# Reshaping a minibinder against a restriction-modification specificity protein

The starting design is a helical, 72-residue minibinder that lays its second helix along a helix of the target, a type I restriction modification DNA specificity domain-containing protein from Apilactobacillus kunkeei.

Target sequence: MTKLGELIELTNGRNSGRIKNDEGYAEYSTFDFKNDINMATDYTHNNDDSSFLTYTGQMLFSVVKGDATIVSEHNKGKIIKDFFIKVDVDTNKIYPWYLCYMINESEVVKREKYLNSKGVNVLRFTSSFFKDLNLNIPNMKEQIKIGDLYKYSTANQYLEKKLADNKKEIVKNYLLGL

Starting design: SEDKEILEIMEKELRKKLKKFKGDKNSDIYIYLKFALKIIKVIKNSDDSDEDDLKFGIRVYRIARQAYDLFR

Predicted complex (target, then binder):
């Protein structure tokens, strides 16, 4: 069992105060965040700590939902507000898609999210919440198996829905359990 | 094992269908088939895949095969 704070570095998004001079950039939205987990984007480390613009392959945590995503190519170059936390992953210690799986789907983390939310008026998952999570970190081979299964099955569920909407009956009989 | 032999057959079938695919390789259906192949390969190449993993791989293959036949 390993404390997540030992495996990652976290940087809060910009406070809702001034972003450097509103340079005409769109804001990274909760809708963008929700969609990006479906895109099977590979994690990329970027050493430009000073930027509050998204880049392809950037991992973010959501302060509001307590979930993780990896920014897709479509959503690069958008302003990261303080609704999100920039995540720098030590890929020698944890596979990034395994981390997404653990944050988003594991029963251990779901329980911690429930306890963090109990009795509060405003739902917040702070950097401290994430750093204090205790996660089971299996060997790297197992992490890659679980992470890649999560990565590709999540993307395929999304694509199944898109294909069903475009070819209305073909996919339903097999993918939606009809 | 017998389970890995079944997965190997499914992998080979999907690879062959992807090579024969004549549509847009940026299309949702091509990407879906490519990711289905990746899932089957992950399950096949894992030493510790269990019966639930195999059942999942078989389901993924069956859906991908039907999608190929309908969109090719």
């Amino acid at each position: 069992m390993t404390k997540l704070g030992e495996l990652i570095e976290l940087t809060n998004g910009r406070n809702s105060g001034r972003i450097k001079n509103d340079e005409g950039y769109a804001e990274y939205s909760t809708f963008d965040f929700k969609n990006d987990i479906n895109m099977a984007t590979d994690y990329t480390h970027n050493n430009d700590d000073s930027s509050f613009l998204t880049y392809t392959g950037q991992m973010l945590f959501s302060v509001v939902k307590g979930d993780a995503t990896i920014v897709s190519e479509h959503n690069k170059g958008k302003i990261i507000k303080d609704f999100f936390i920039k995540v720098d992953v030590d890929t020698n210690k944890i596979y990034p898609w395994y981390l997404c799986y653990m944050i988003n789907e594991s029963e251990v983390v779901k329980r911690e999210k429930y306890l963090n939310s109990k009795g509060v008026n405003v739902l917040r998952f702070t950097s401290s919440f994430f750093k204090d999570l205790n996660l089971n970190i299996p060997n790297m081979k197992e992490q890659i198996k679980i992470g890649d299964l999560y990565k590709y099955s999540t993307a395929n569920q999304y694509l199944e829905k898109k294909l069903a909407d475009n070819k209305k009956e073909i996919v339903k009989n097999y993918l939606l359990g009809l | 094992s017998e389970d890995k032999e079944i997965l190997e057959i499914m992998e080979k079938e999907l690879r062959k269908k992807l090579k024969k695919f004549k549509g847009d390789k940026n299309s949702d259906i091509y990407i879906y088939l490519k990711f289905a192949l990746k899932i089957i390969k992950v399950i096949k190449n894992s030493d510790d895949s269990d019966e639930d993993d195999l059942k999942f791989g078989i389901r993924v293959y069956r859906i991908a095969r039907q999608a190929y036949d309908l969109f090719r």

The binder's second helix covers the target from Leu149 to Leu163. The following loop meets target Lys141 and Lys145, and the third helix adds contacts alongside. All structures and outcomes here come from computation, not experiment.

Each round makes replacements in the parent sequence, the best design so far.

## Round 1

What happens when binder Tyr32, in the second helix, goes to Leu? Predicted affinity holds about level, and the parent sequence stays. Leucine keeps target Asn156 and Leu159 but gives up Leu163 and a hydrogen bond to Glu160. New contacts elsewhere may compensate.

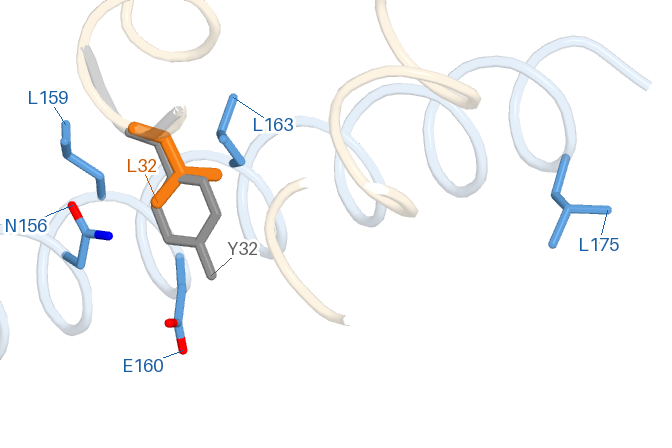
Tyr32 to Leu, with the old side chain gray, the new one orange, and target residues including Asn156 and Glu160 blue. Each close-up shows one of several predicted models, with close polar atoms joined by dashes; a bond that most other predictions lack is treated as absent in the text.

## Round 2

Does Tyr32 to Leu behave differently alongside Gln66 to Lys? The pair is predicted to weaken binding. Leucine again loses target Glu160 and Leu163, and now the backbone hydrogen bond to Asn156 too. Binder position 66, in the third helix, makes no lasting contact either way, leaving its role unexplained.

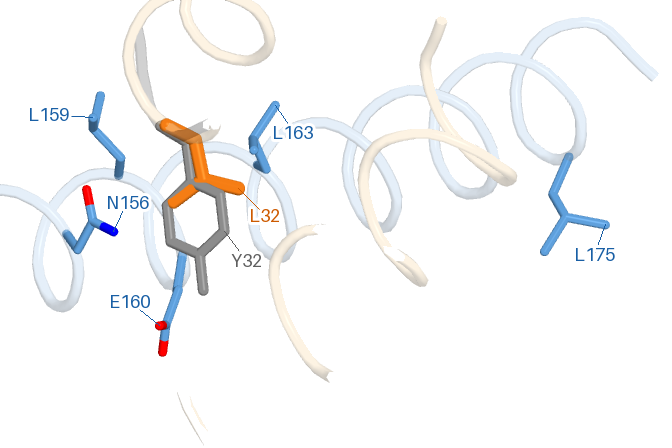
Tyr32 to Leu beside target Asn156, Leu159, Glu160 and Leu163.

## Round 3

What about Phe35 to Gln with Lys38 to Asp, midway along the second helix? Predicted affinity falls sharply, and the binder cannot be placed reliably. Both original residues lie against target Tyr152, with the phenylalanine also reaching Ala40, Ala155 and Leu159. Either replacement could be responsible.

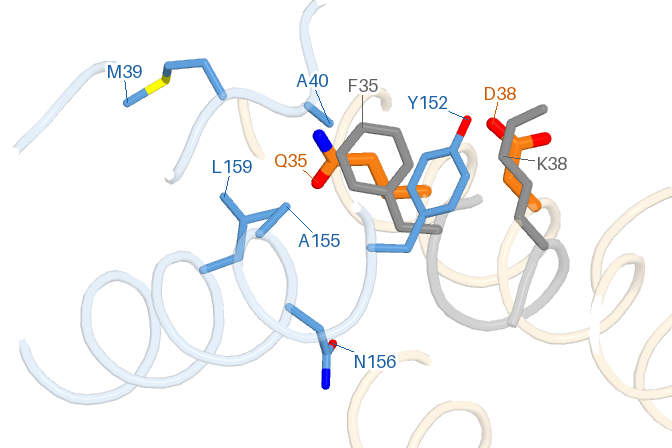
Phe35 to Gln and Lys38 to Asp near target Ala40, Tyr152 and Leu159.

## Round 4

How do longer acids fare, with Asp28 to Glu in the second helix and Asp47 to Glu in the loop? The modelled interaction gets weaker. Binder Glu28 retains the salt bridge to target Lys162, losing Leu163 but hydrogen bonding to Asn166. Binder Glu47 loses the bridge to target Lys141, suggesting that reach matters as well as charge.

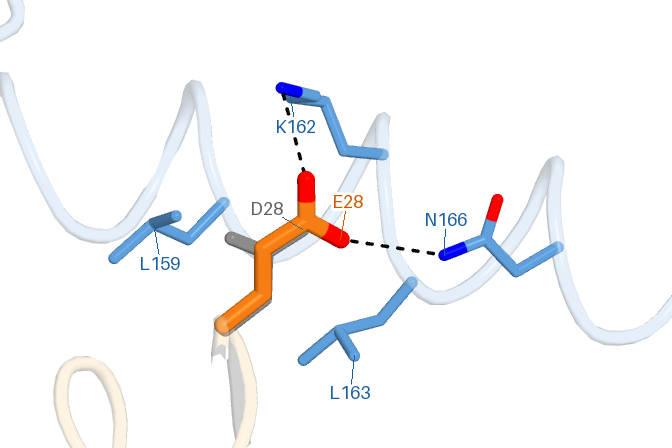
Asp28 to Glu among target Leu159, Lys162, Leu163 and Asn166.

## Round 5

What follows from Lys41 to Gln in the second helix and Phe56 to Tyr in the third? Predicted affinity rises, and both enter the parent sequence. Phenylalanine only grazes target Ser153, whereas tyrosine, with its added hydroxyl, hydrogen bonds to it. Position 41 has no steady contact before or after, and binder Asp47 loses its salt bridge. The new bond is a plausible cause, though neither replacement is tested alone.

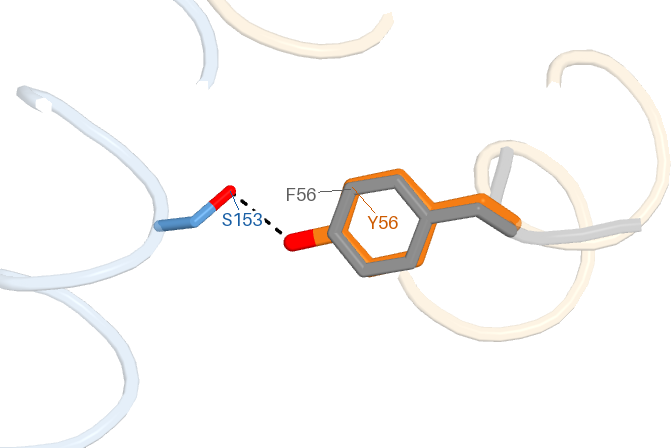
Phe56 to Tyr opposite target Ser153.

## Round 6

Where do Asp28 to Val and Phe35 to Lys lead? They are predicted to weaken binding greatly, leaving no trustworthy placement. Valine cannot keep the salt bridge to target Lys162, and lysine brings a charge toward the largely nonpolar patch around target Ala155. Both may contribute.

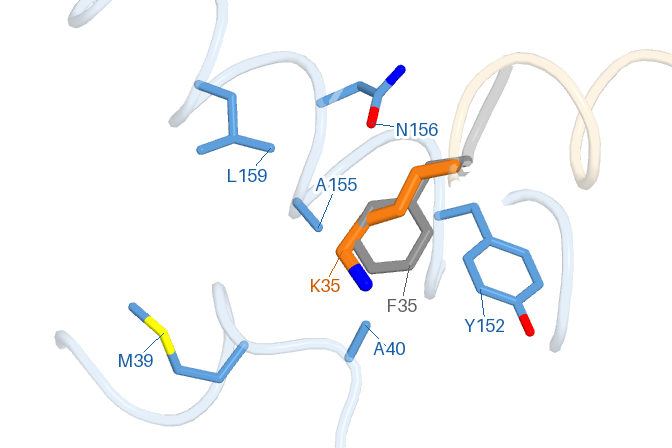
Phe35 to Lys near target Ala40, Tyr152, Ala155 and Leu159.

## Round 7

What does Tyr32 to Leu do in the current parent sequence? Predicted affinity falls. Leucine touches target Asn156, Leu159 and Leu163, but the hydrogen bonds to Asn156 and Glu160 disappear. Binder Ile29 and Ile43 also lose contacts, while others form. The backbone bond survives in round 1, which may explain the difference.

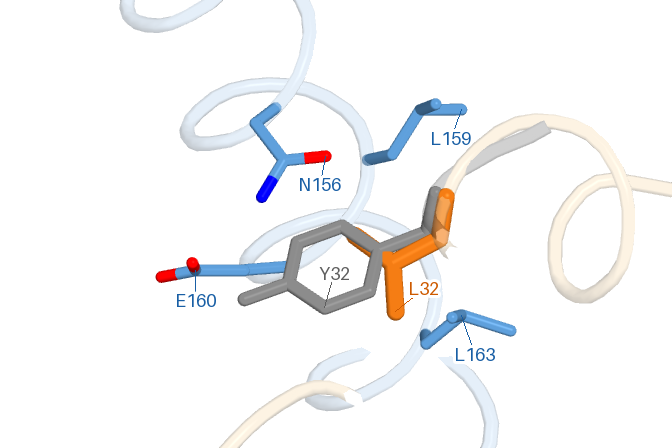
Tyr32 to Leu with target Asn156, Leu159, Glu160 and Leu163.

## Round 8

And Phe35 to Arg by itself? The modelled interaction gets much weaker, with no dependable arrangement of the complex. A long, positively charged side chain probably suits the phenylalanine's site poorly, since target Ala40, Ala155 and Leu159 offer no countercharge.

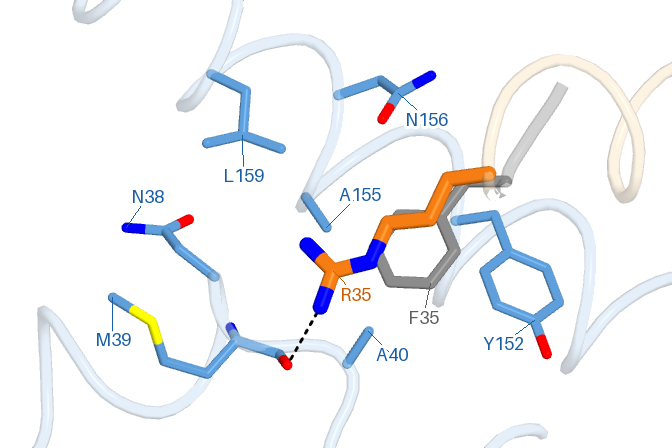
Phe35 to Arg near target Ala40, Tyr152, Ala155 and Leu159.

## Round 9

What comes of Phe35 to Thr with Ser46 to Pro? Predicted affinity falls steeply, and the binder's position becomes uncertain. Threonine removes the ring beside target Tyr152, while proline may distort the loop where serine meets target Lys145. This round cannot separate the two.

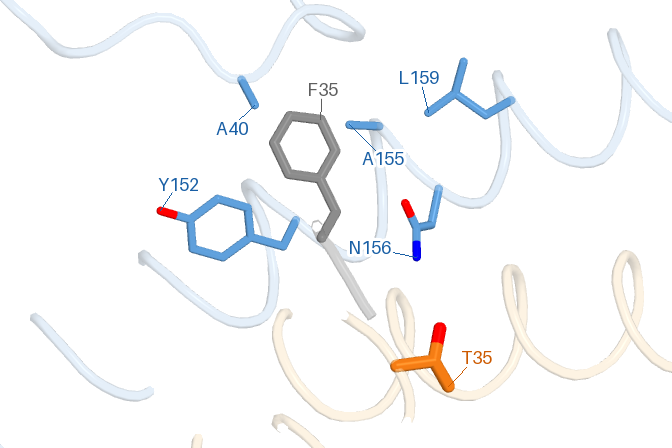
Phe35 to Thr, laid onto the earlier design's pose, near target Tyr152 and Asn156.

## Round 10

How does the third helix take Ile63 to Lys? The replacement is predicted to strengthen binding and joins the parent sequence. Isoleucine scarcely reaches target Glu160, while lysine forms a salt bridge with it, the likely source of the gain. Binder Ser49 also picks up a hydrogen bond to target Lys145.

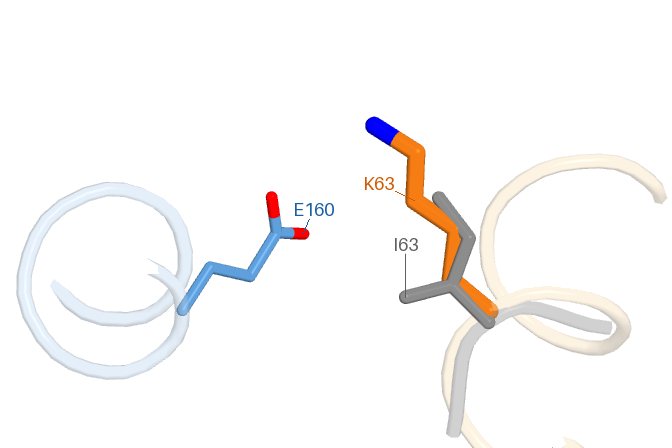
Ile63 to Lys opposite target Glu160.

## Round 11

What about Val42 to Lys, late in the second helix, with Asp47 to Phe? The modelled interaction gets far weaker, and no convincing complex emerges. Valine rests against target Lys145 and Leu149, where another lysine may be repelled. Phenylalanine cannot make the salt bridge to target Lys141, which is present again in the parent sequence.

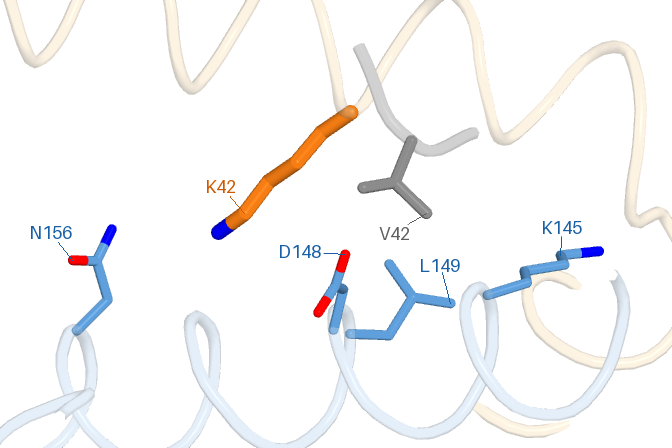
Val42 to Lys, laid onto the earlier design's pose, near target Lys145 and Leu149.

## Round 12

How does Val42 to Tyr fare alone? Predicted affinity falls a long way. Tyrosine keeps target Leu149, reaches Tyr152 and hydrogen bonds to Asp148. However, binder Ile43 loses target Leu149, and binder Ser49 and Asp53 lose target Lys145. The bulky ring seems to pry its neighbours away.

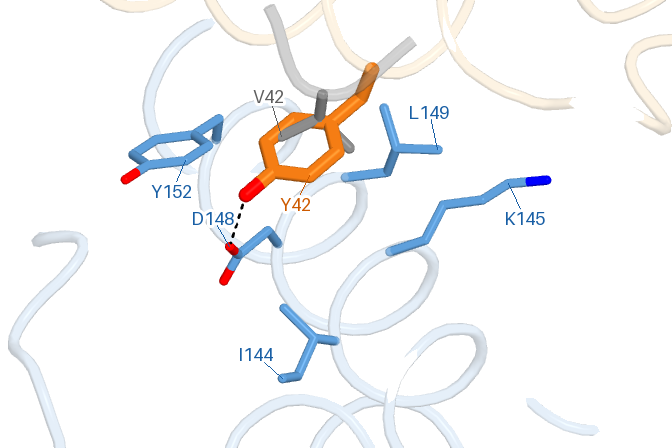
Val42 to Tyr among target Lys145, Asp148, Leu149 and Tyr152.

## Round 13

What do Tyr56 to Pro and Phe71 to Leu do in the third helix? Together they are predicted to weaken binding severely. Proline loses the hydrogen bond to target Ser153 and may disrupt the helix. Leucine only brushes target Leu163, where phenylalanine lies against both Leu163 and Lys167.

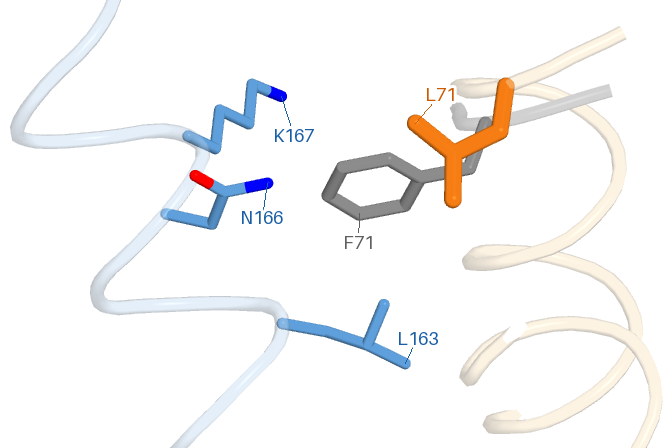
Phe71 to Leu beside target Leu163, Asn166 and Lys167.

## Round 14

What happens early in the second helix with Asp28 to Gln and Ile31 to Gly? Predicted affinity is essentially unchanged, so the parent sequence stands. Glutamine trades the salt bridge with target Lys162 for a hydrogen bond to Asn166, and glycine gives up most of isoleucine's contact with target Leu159. Added packing elsewhere may offset the losses.

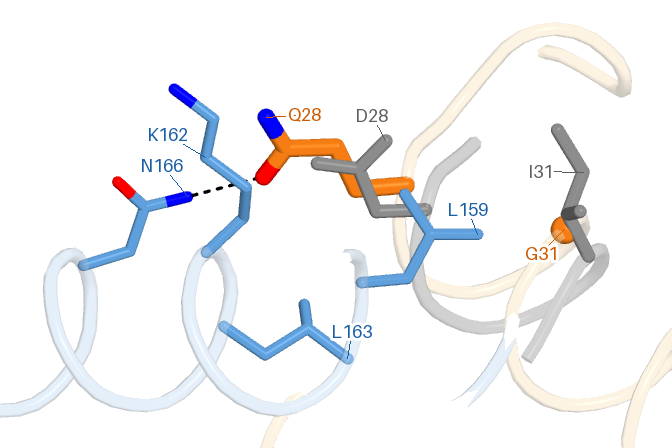
Asp28 to Gln and Ile31 to Gly near target Leu159, Lys162 and Asn166.

## Round 15

Where do Tyr32 to Met and Ile39 to Leu, both in the second helix, leave things? The modelled interaction gets much weaker. Methionine loses the hydrogen bonds to target Asn156 and Glu160, and binder Tyr56 loses its bond to target Ser153. Leucine keeps target Tyr152 and Ser153 and adds Leu149 and Asn156, but broader packing apparently does not compensate.

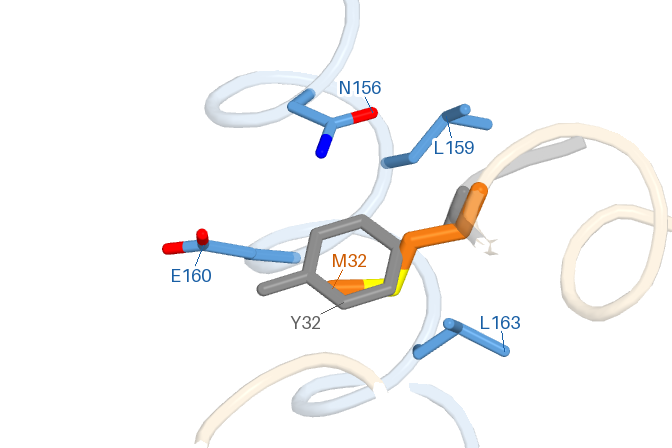
Tyr32 to Met with target Asn156, Leu159, Glu160 and Leu163.

## Round 16

What does Lys38 to Tyr bring? Predicted affinity falls heavily. Tyrosine keeps lysine's contact with target Tyr152 and adds a hydrogen bond to Asp148, but the binder shifts. Its Asp28 and Ile29 leave target Leu163, and the bridge to target Lys162 breaks, probably outweighing the local gain.

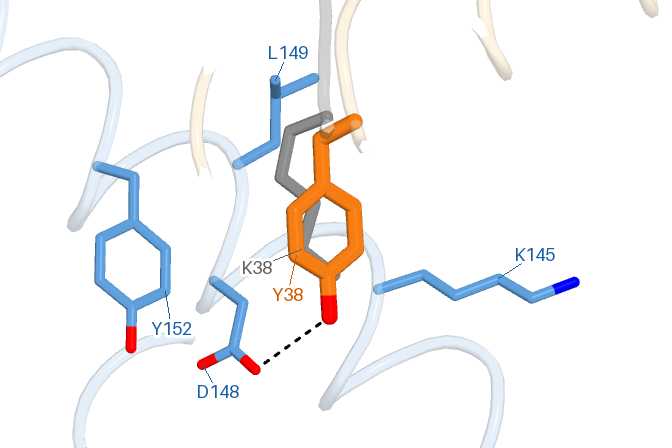
Lys38 to Tyr, with the old binder laid onto the new pose, near target Asp148 and Tyr152.

## Round 17

What if Phe35 to Thr comes with Asp53 to Glu, in the third helix? The modelled interaction gets stronger, and both are kept. Threonine exchanges the ring's nonpolar contacts for a hydrogen bond to target Asn156. Glutamate preserves the salt bridge to target Lys145, to which binder Ser46 now hydrogen bonds, while binder Phe71 loses target Lys167. Neither replacement earns sole credit. The result casts suspicion on round 9's proline, although the parent sequence differs too.

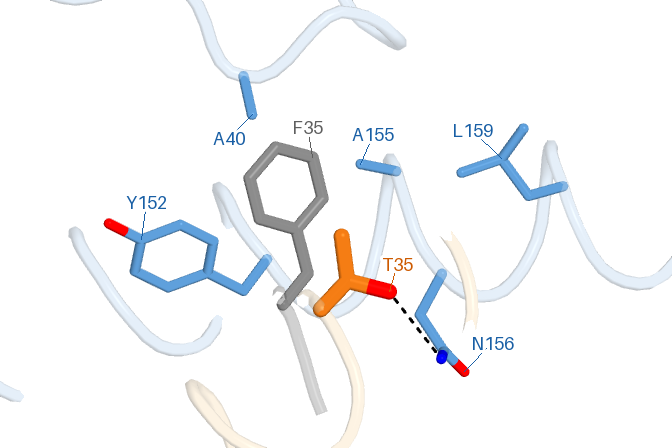
Phe35 to Thr among target Ala40, Tyr152, Asn156 and Leu159.

## What this target wants

The best design comes from round 17 and carries Phe35 to Thr, Lys41 to Gln, Asp53 to Glu, Phe56 to Tyr and Ile63 to Lys. Its interface is confidently modelled, and its predicted affinity is far above the start's.

Final design: SEDKEILEIMEKELRKKLKKFKGDKNSDIYIYLKTALKIIQVIKNSDDSDEDELKYGIRVYRKARQAYDLFR

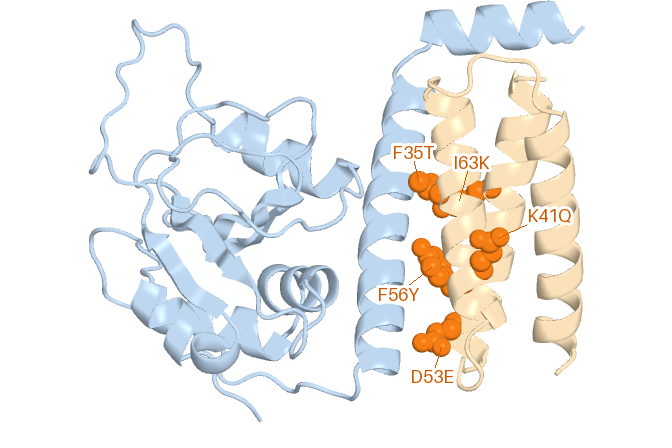
The final complex, with the target pale blue, the binder pale orange and side chains that differ from the start as orange spheres.

The predictions favor a second helix with compact, nonpolar Ile39, Val42 and Ile43 over the target's Leu149 and Tyr152 region, and binder Tyr32 bonding to target Asn156 and Glu160. Binder position 35 accepts phenylalanine for packing or, in the final setting, threonine for hydrogen bonding.

Around that core, they favor polar partners: binder Tyr56 for target Ser153, binder Lys63 for target Glu160, and loop serines and acids, with an acid at 53, for target Lys141 and Lys145. Binder positions 28 and 31 show some tolerance.

They disfavor positive charge at 35 and tyrosine at 38 or 42. Lysine at 42 and proline at 46 or 56 are suspect, though tested only in pairs. A new hydrogen bond appears worthwhile when it leaves most of the surrounding interface in place.